# Fitting a minibinder to a flavin reductase like protein

The surface covered by this binder is rich in arginine and lysine, with nonpolar side chains lying among the charges. It takes in the start of the target's chain, two helical stretches, parts of strands, several loops and the tail. The target is a flavin reductase like domain-containing protein from Cytophagia, and the 92-residue minibinder meets it with two helices and a long loop.

Target sequence: MARRLLKYKNYDIHSITTATPDGRRNANIAMWITQTAMGGKMLCVALDKTDYTLELVKESGILNVNLLAEEQTKLIARLGRKSGRDTDKFKNLACETDERGCPYLTEAVGYVQCQVTGSADSGDHEVVVCEVLKQTVLHPEKKVMTHHFLREKGLVRG

Starting binder: MSKEELIERLYGLLNELEPIEAVLFDTFFELEDLAEANGGYAERLKRAAERVLQAKIAVDNAMEDIEDILFELGEFPPDGPRFGDYRVRKYR

Co-folded model of the target and the binder:
Amino acid sequence: MARRLLKYKNYDIHSITTATPDGRRNANIAMWITQTAMGGKMLCVALDKTDYTLELVKESGILNVNLLAEEQTKLIARLGRKSGRDTDKFKNLACETDERGCPYLTEAVGYVQCQVTGSADSGDHEVVVCEVLKQTVLHPEKKVMTHHFLREKGLVRG
Amino acid sequence: MSKEELIERLYGLLNELEPIEAVLFDTFFELEDLAEANGGYAERLKRAAERVLQAKIAVDNAMEDIEDILFELGEFPPDGPRFGDYRVRKYR
């Protein structure tokens, strides 16, 4: 039996990181992110409506998109299957902060600094529209983590 | 059985399987962490982790088969990875 068509798409795996001025911060795992303007000047980031990261992004108006490397598979459980409402996900996590106070993951391939410009309802997700402020490559030699890579290892469903 | 009754029962099974998959997956990562921290037991802990991962994959595959049936019946069950500040999903 053929699978649903969209299961044939391969997606890069990201972590969305954000922080509020009062020091609350979070990191998740996110997959549905795309460039939406020529020159990479705009991104759309789909975040689950129940995601603590979305709650903080709506408050802070900023985020970083961290492009994850294949060797970072332990982040799937640390960031993607736990709620930051109840735990400090950044404890023992290799990260720094940018000039806005927004975290970025120092072991990722790189990160994109974003400013929220709007959002749209998309059912169980909200699509956050972002202006790209800066793109930083940290480890150009690392291979990008993808959905199909995680499937091959059994680390995701679908 | 009616189409509607079949759909309801399949969603019920997915709701039963979802927390089981979540526990297996969390257990896999805990065993991997224990193996890294406990060299004297590392081989056995990694073997247990692999066996738990295979159980999780089997549950995933069963859930995907059920979701495919629901899709053929005209439903749009949630599919795709459980990322973000993940919670156990309720299907319906």

Every structure and outcome here comes from computer modelling, not from measurement. Each mutant carries one or two swaps in the binder and is compared with the parent, the best design up to that point.

## Glu36Trp and Tyr91Trp

Glu36, in the binder's first helix, forms a salt bridge with target Lys74, and loop residue Tyr91 hydrogen-bonds to target Arg157. What happens when both become tryptophan?

The mutant ranks about level with the parent, which stays. Neither tryptophan finds a lasting partner, so the two polar contacts appear dispensable.

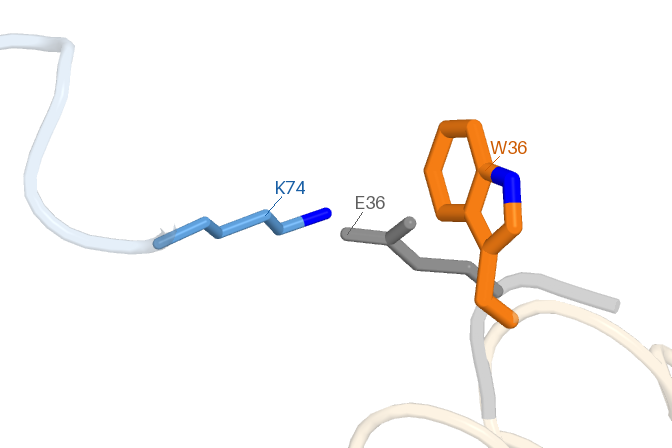
Glu36Trp beside target Lys74, with the old side chain in gray, the new one in orange and target residues in blue. The close-ups each come from a single predicted structure, whose polar contacts are dashed; the discussion ignores those that don't recur across predictions.

## Glu67Asp and Gly80Gln

Glu67 in the second helix pairs with target Arg4, while Gly80 in the loop only grazes target Arg157. What do a shorter acid at 67 and a glutamine at 80 bring?

Predicted affinity hardly moves, and neither swap is kept. Asp67 bridges target Arg4 and Lys7, and Gln80 rests against target Trp32 and hydrogen-bonds to the backbone of target Leu6. Salt bridges vanish elsewhere, perhaps offsetting these additions.

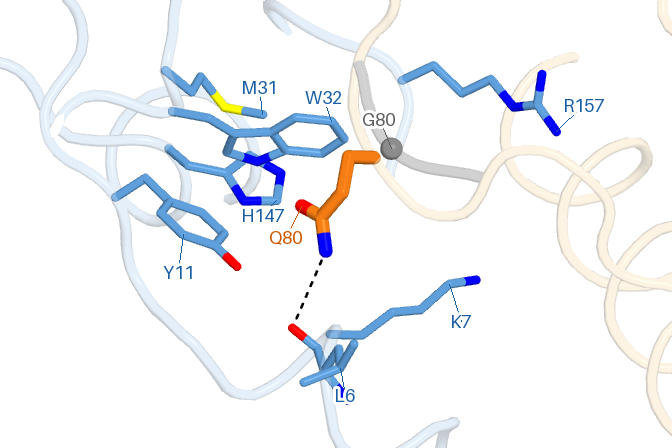
Gly80Gln among target Leu6, Lys7, Trp32 and Arg157.

## Asp26Phe and Arg82Asn

Asp26 in the first helix makes a salt bridge with target Arg81, and the loop's Arg82 sits near the like charge of target Arg157. How does the binder fare with phenylalanine and asparagine in their places?

It ranks higher and becomes the parent. Phe26 lies against target Ala77 and Arg81, and Asn82 also meets that arginine. Binder Phe25 now reaches target Ala77, and Phe29 reaches target Thr73 and Leu155. A broader nonpolar patch and relief of charge repulsion are both plausible causes, though this pair cannot separate them.

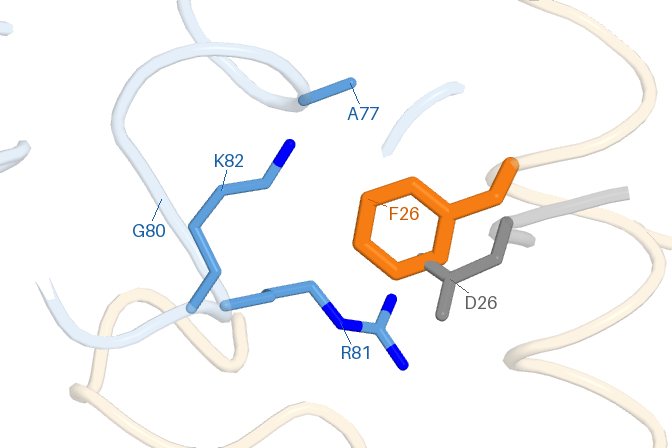
Asp26Phe next to target Ala77, Gly80, Arg81 and Lys82.

## Phe83Trp

The loop's Phe83 nestles among target Ile13, Ile29, Met31, Ile76 and Val156. How does this pocket respond to a larger ring?

The ranking is essentially unchanged, so phenylalanine stays. Tryptophan gives up target Ile13 and picks up target Leu150, suggesting that the pocket takes either aromatic without rewarding extra bulk.

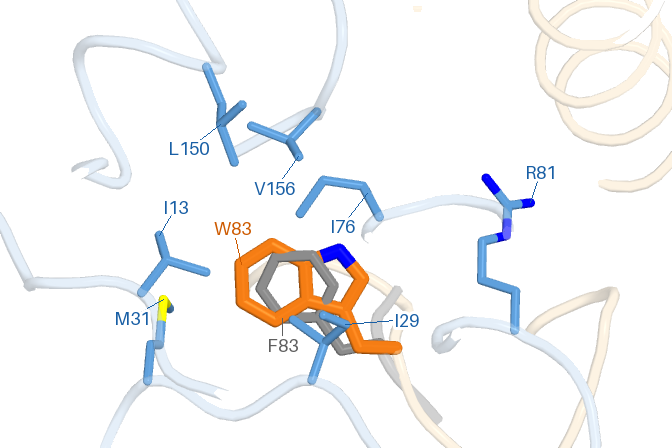
Phe83Trp amid target Ile13, Ile29, Met31, Ile76, Leu150 and Val156.

## Phe28Leu and Pro77Gly

Phe28 in the first helix leans on target Leu155, and the backbone of loop residue Pro77 hydrogen-bonds to target Arg4. What follows from putting in leucine and glycine?

There is no clear predicted gain or loss, and the parent stands. Leu28 only brushes target Leu155, and Gly77 has no stable contact. Neither original interaction seems to contribute much.

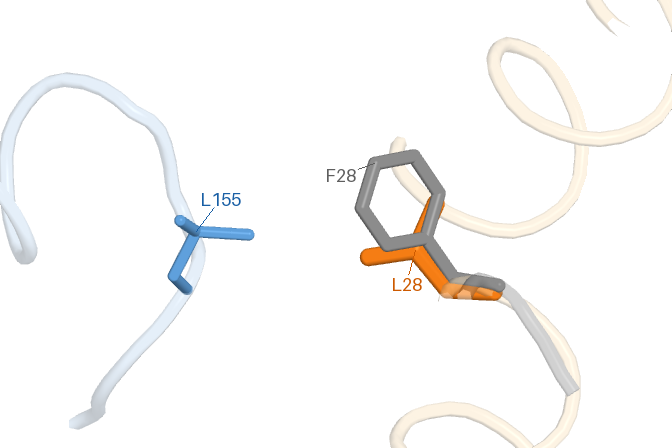
Phe28Leu beside target Leu155.

## Phe28Tyr

Does adding a hydroxyl to Phe28, the ring against target Leu155, make a difference?

This mutant ranks alongside the parent and is set aside. Tyrosine keeps the same contact. Since leucine is tolerated too, position 28 looks permissive.

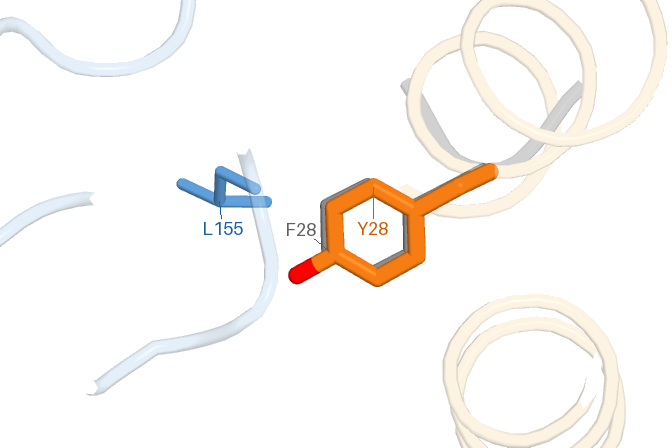
Phe28Tyr beside target Leu155.

## Glu21Gln

Glu21 in the first helix forms a salt bridge with target Arg81. What if it becomes glutamine, similar in shape but neutral?

The swap is expected to reduce affinity and is dropped. Gln21 leaves target Arg81 and just skims target Arg157, while binder Phe25 also loses its contact with that first arginine. The charge probably helps hold target Arg81 against the helix.

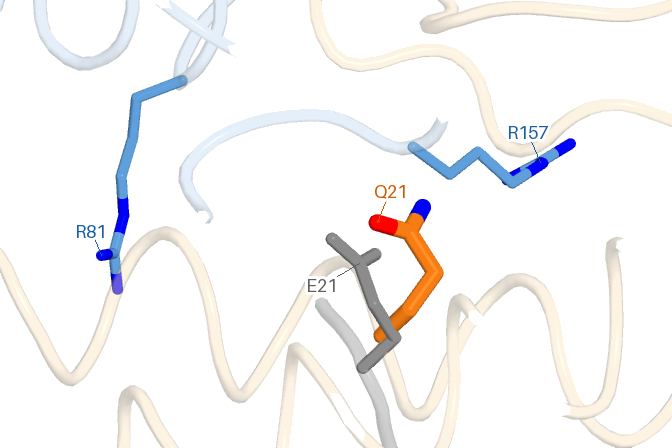
Glu21Gln with target Arg81 and Arg157.

## Phe26Leu and Asn82Pro

Phe26 covers target Ala77 and Arg81, and Asn82 touches the same arginine. How do leucine and proline compare?

The mutant ranks far lower, and the parent is retained. Leu26 holds only target Ala77, Pro82 still meets target Arg81, and binder Phe28 and Phe29 both lose target Leu155. Reduced packing could be responsible, as could proline's constraint on the loop backbone.

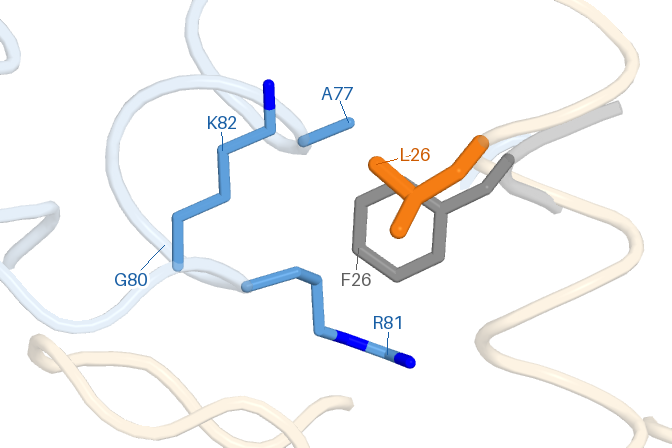
Phe26Leu near target Ala77 and Arg81.

## Phe26Leu

What does leucine do alone, replacing the ring that spans target Ala77 and Arg81 while Asn82 remains?

It gives a predicted loss, milder than that of the pair, and is not kept. Leu26 makes only glancing contact with either target residue. A flat ring probably covers the alanine and the arginine's long side chain better than a branched chain can. The comparison also suggests that Pro82 adds a cost of its own.

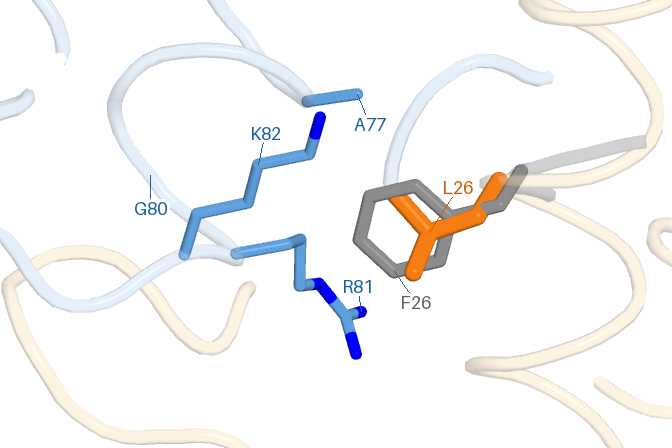
Phe26Leu, as a single swap, near target Ala77 and Arg81.

## Asp79Leu

Asp79 in the loop lies against target Arg4 and forms a salt bridge with it. What comes of exchanging this acid for a hydrocarbon?

The swap is expected to enhance affinity, and this mutant is the new parent. Leu79 fits against target Arg4, Leu6 and Lys7, and the backbone of binder Pro78 gains a hydrogen bond to that arginine. Arginine and lysine have nonpolar stems, and covering these along with a leucine is apparently worth more here than the ion pair.

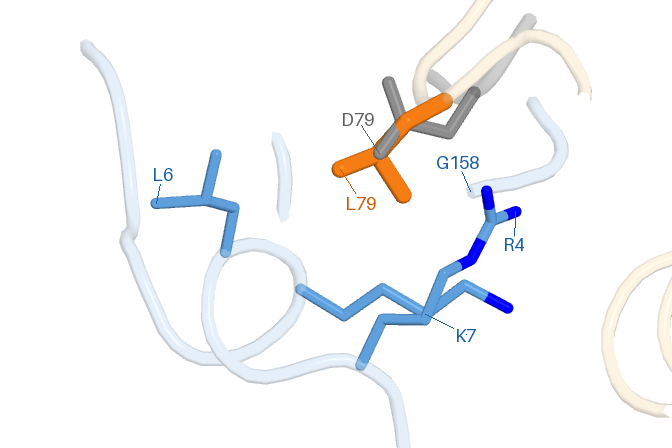
Asp79Leu among target Arg4, Leu6 and Lys7.

## Phe29Val and Leu79Asp

Phe29 in the first helix spans target Thr73, Lys74, Ala77 and Leu155, while Leu79 contacts target Arg4, Leu6 and Lys7. What is the effect of valine at 29 with aspartate back at 79?

The combination ranks lower, leaving the parent in place. Val29 reaches only target Ala77, and Asp79 recovers its salt bridge but misses target Leu6. Undoing the leucine could explain the drop by itself, so valine's share is uncertain.

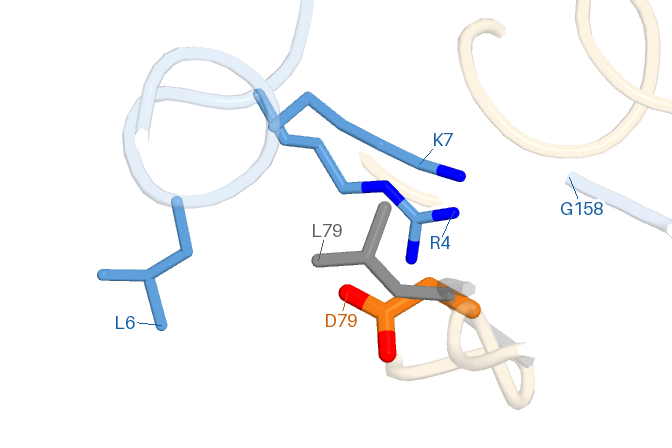
Leu79Asp among target Arg4, Leu6 and Lys7.

## Phe25Asn

Phe25 in the first helix sits against target Ile76, Ala77 and Arg81. How does a small polar side chain serve here?

The result is a large predicted loss, and phenylalanine remains. Asn25 scarcely reaches target Arg81. Binder Glu21 loses its salt bridge, and Phe26 and Phe29 lose some packing, so the ring likely supports its neighbors as well as covering nonpolar surface.

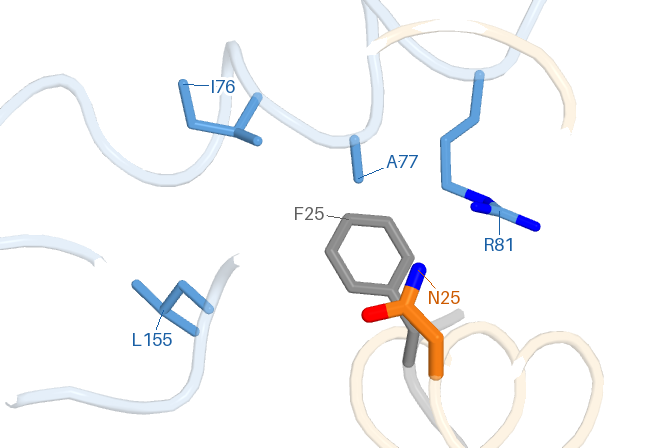
Phe25Asn facing target Ile76, Ala77, Arg81 and Leu155.

## Glu67Val and Phe83Lys

In this parent Glu67 bridges target Arg4 and Arg157, and Phe83 fills the pocket around target Ile29 and Met31. What do valine and lysine do in their places?

Together they are expected to reduce affinity sharply, and both are discarded. Val67 touches target Arg4 without pairing its charge, and Lys83 makes only faint contact with target Ile29, Asp48 and Gly80. A charged chain is a poor match for an oily pocket, but the lost salt bridges may also matter.

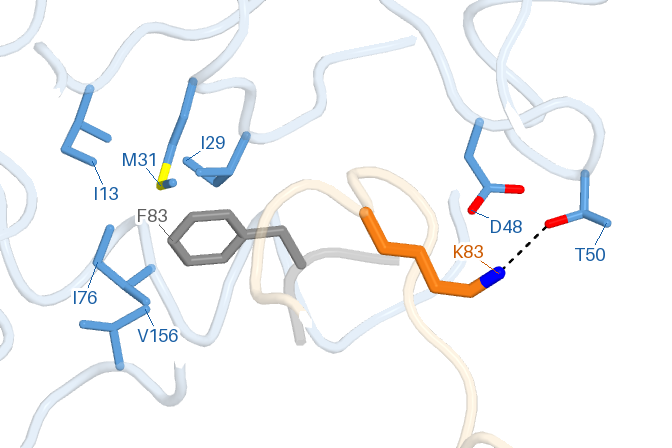
Phe83Lys with target Ile13, Ile29, Met31, Asp48, Ile76 and Val156.

## Phe25Val

Valine is nonpolar like Phe25, but much smaller. How does it compare against target Ile76, Ala77 and Arg81?

The mutant ranks lower, though not as low as the asparagine version, and the parent holds. Val25 merely grazes target Ala77 and Leu155. The position seems to need reach as well as nonpolar character.

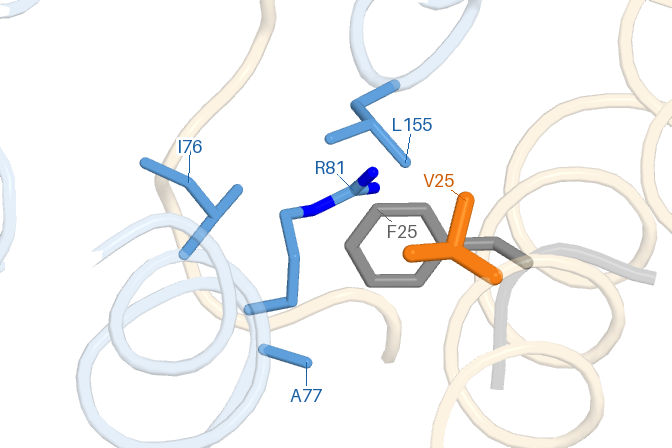
Phe25Val facing target Ile76, Ala77, Arg81 and Leu155.

## Phe26Asp and Asn82His

Phe26 lies over target Ala77 and Arg81, with Asn82 also against the arginine. What happens if the original aspartate returns at 26, along with histidine at 82?

A predicted loss follows, and neither swap goes forward. Asp26 pairs with target Arg81, and His82 hydrogen-bonds to target Asp48. Meanwhile binder Glu21 loses its bridge and Phe25 slips off target Ile76 and Ala77. This fits a preference for a ring at 26, although histidine may contribute.

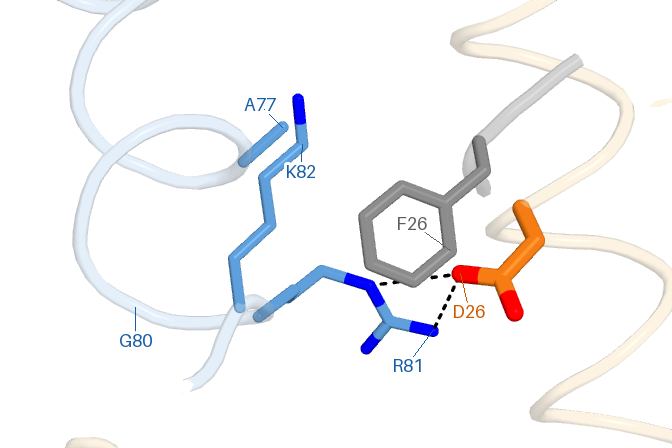
Phe26Asp near target Ala77 and Arg81.

## Phe25Tyr and Phe83Lys

Phe25 meets target Ile76, Ala77 and Arg81, and Phe83 occupies the nonpolar pocket. How does the binder respond to tyrosine at 25 and lysine at 83?

It ranks below the parent, which is kept. The binder shifts on the target, with Tyr25 contacting target Ala77, Leu155, Val156 and Arg157 and hydrogen-bonding to the backbone of that leucine. Lys83 again hardly engages. The vacated pocket is a likely cause, but tyrosine's own effect is unresolved.

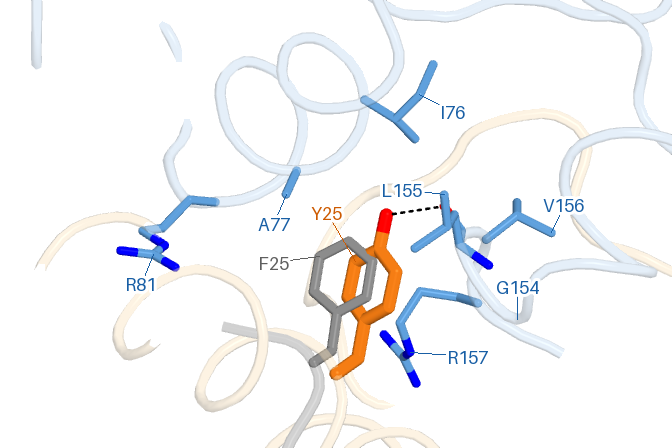
Phe25Tyr with target Ile76, Ala77, Arg81, Leu155, Val156 and Arg157.

## Lys56Met and Asp68Glu

In the second helix, Lys56 hydrogen-bonds to the backbone of target Gly154, and Asp68 pairs with target Lys7. What do methionine and a longer acid offer?

The pair is expected to reduce affinity and is not adopted. Met56 rests on target Leu155, and Glu68 bridges target Arg4 and Lys7. Losing the backbone hydrogen bond may be the cost, but the contacts give no clear explanation.

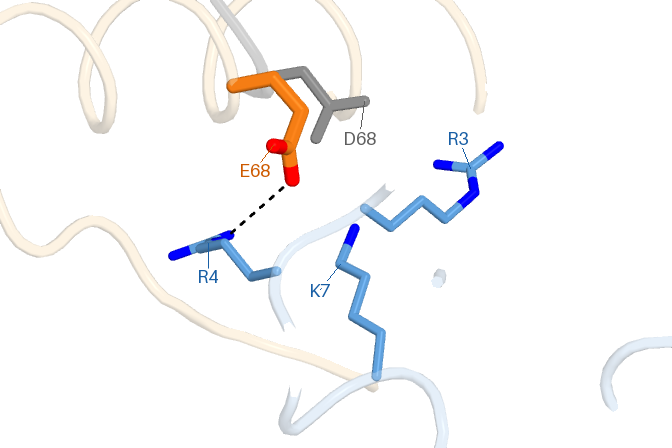
Asp68Glu near target Arg3, Arg4 and Lys7.

## Asp60Ile and Tyr86Asn

Asp60 in the second helix lies against target Arg157 and pairs with its charge, while the loop's Tyr86 lightly brushes target Asp48, Thr50, Arg81 and Lys82. What changes with isoleucine and asparagine?

Predicted affinity stays about the same, as does the parent. Ile60 still lies along target Arg157, and Asn86 is only just in contact with target Arg81. Neither the salt bridge nor the tyrosine ring appears essential.

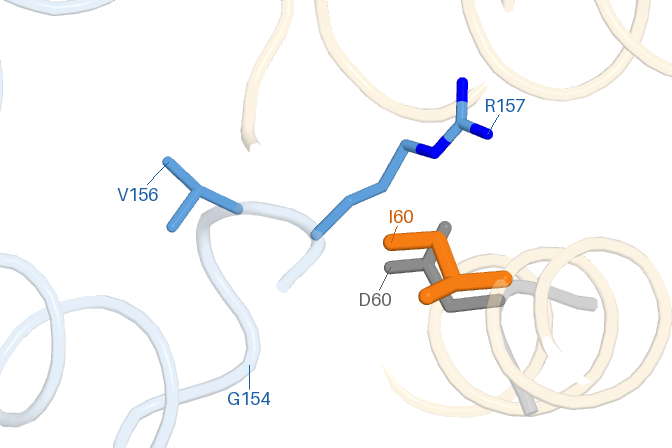
Asp60Ile near target Gly154, Val156 and Arg157.

## The resulting design

The best design carries Asp26Phe, Arg82Asn and Asp79Leu. It ranks far higher than the start, and its interface is predicted with confidence.

Final binder: MSKEELIERLYGLLNELEPIEAVLFFTFFELEDLAEANGGYAERLKRAAERVLQAKIAVDNAMEDIEDILFELGEFPPLGPNFGDYRVRKYR

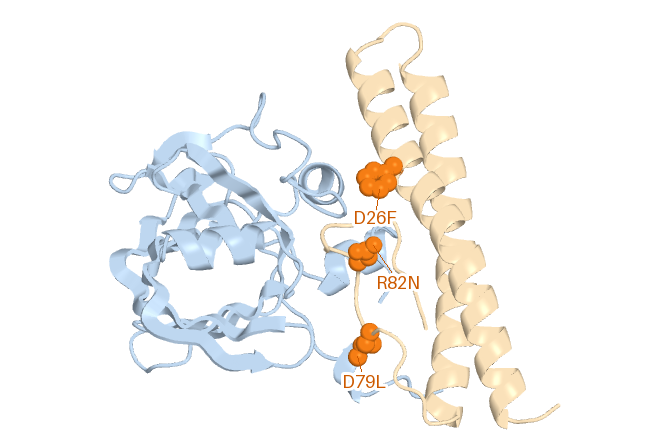
The whole final complex, with the target in pale blue, the binder in pale orange and side chains that differ from the start as orange spheres.

## What this target wants from a binder

The predictions favor large nonpolar side chains at a few sites on this positively charged surface. Binder Phe25 and Phe26 cover the patch around target Ala77 and Arg81, and smaller replacements rank lower at both. Phe29 extends that cluster, though its own contribution is not isolated. In the loop, leucine at 79 is preferred to aspartate against target Arg4, Leu6 and Lys7. Phenylalanine or tryptophan at 83 suits the pocket lined by target Ile29, Met31, Ile76 and Val156.

Charge is favored selectively. Binder Glu21 is worth keeping opposite target Arg81, whereas the salt bridges at 36 and 60 can go, in the pairs tried, with little predicted effect. Position 28 accepts leucine or either ring tried, and neutral asparagine at 82 belongs to the best design.

The modelling argues against shrinking the rings at 25 and 26 or neutralizing Glu21. With less certainty, since they come from paired swaps, lysine at 83, proline at 82 and the combination of Met56 with Glu68 are also best avoided.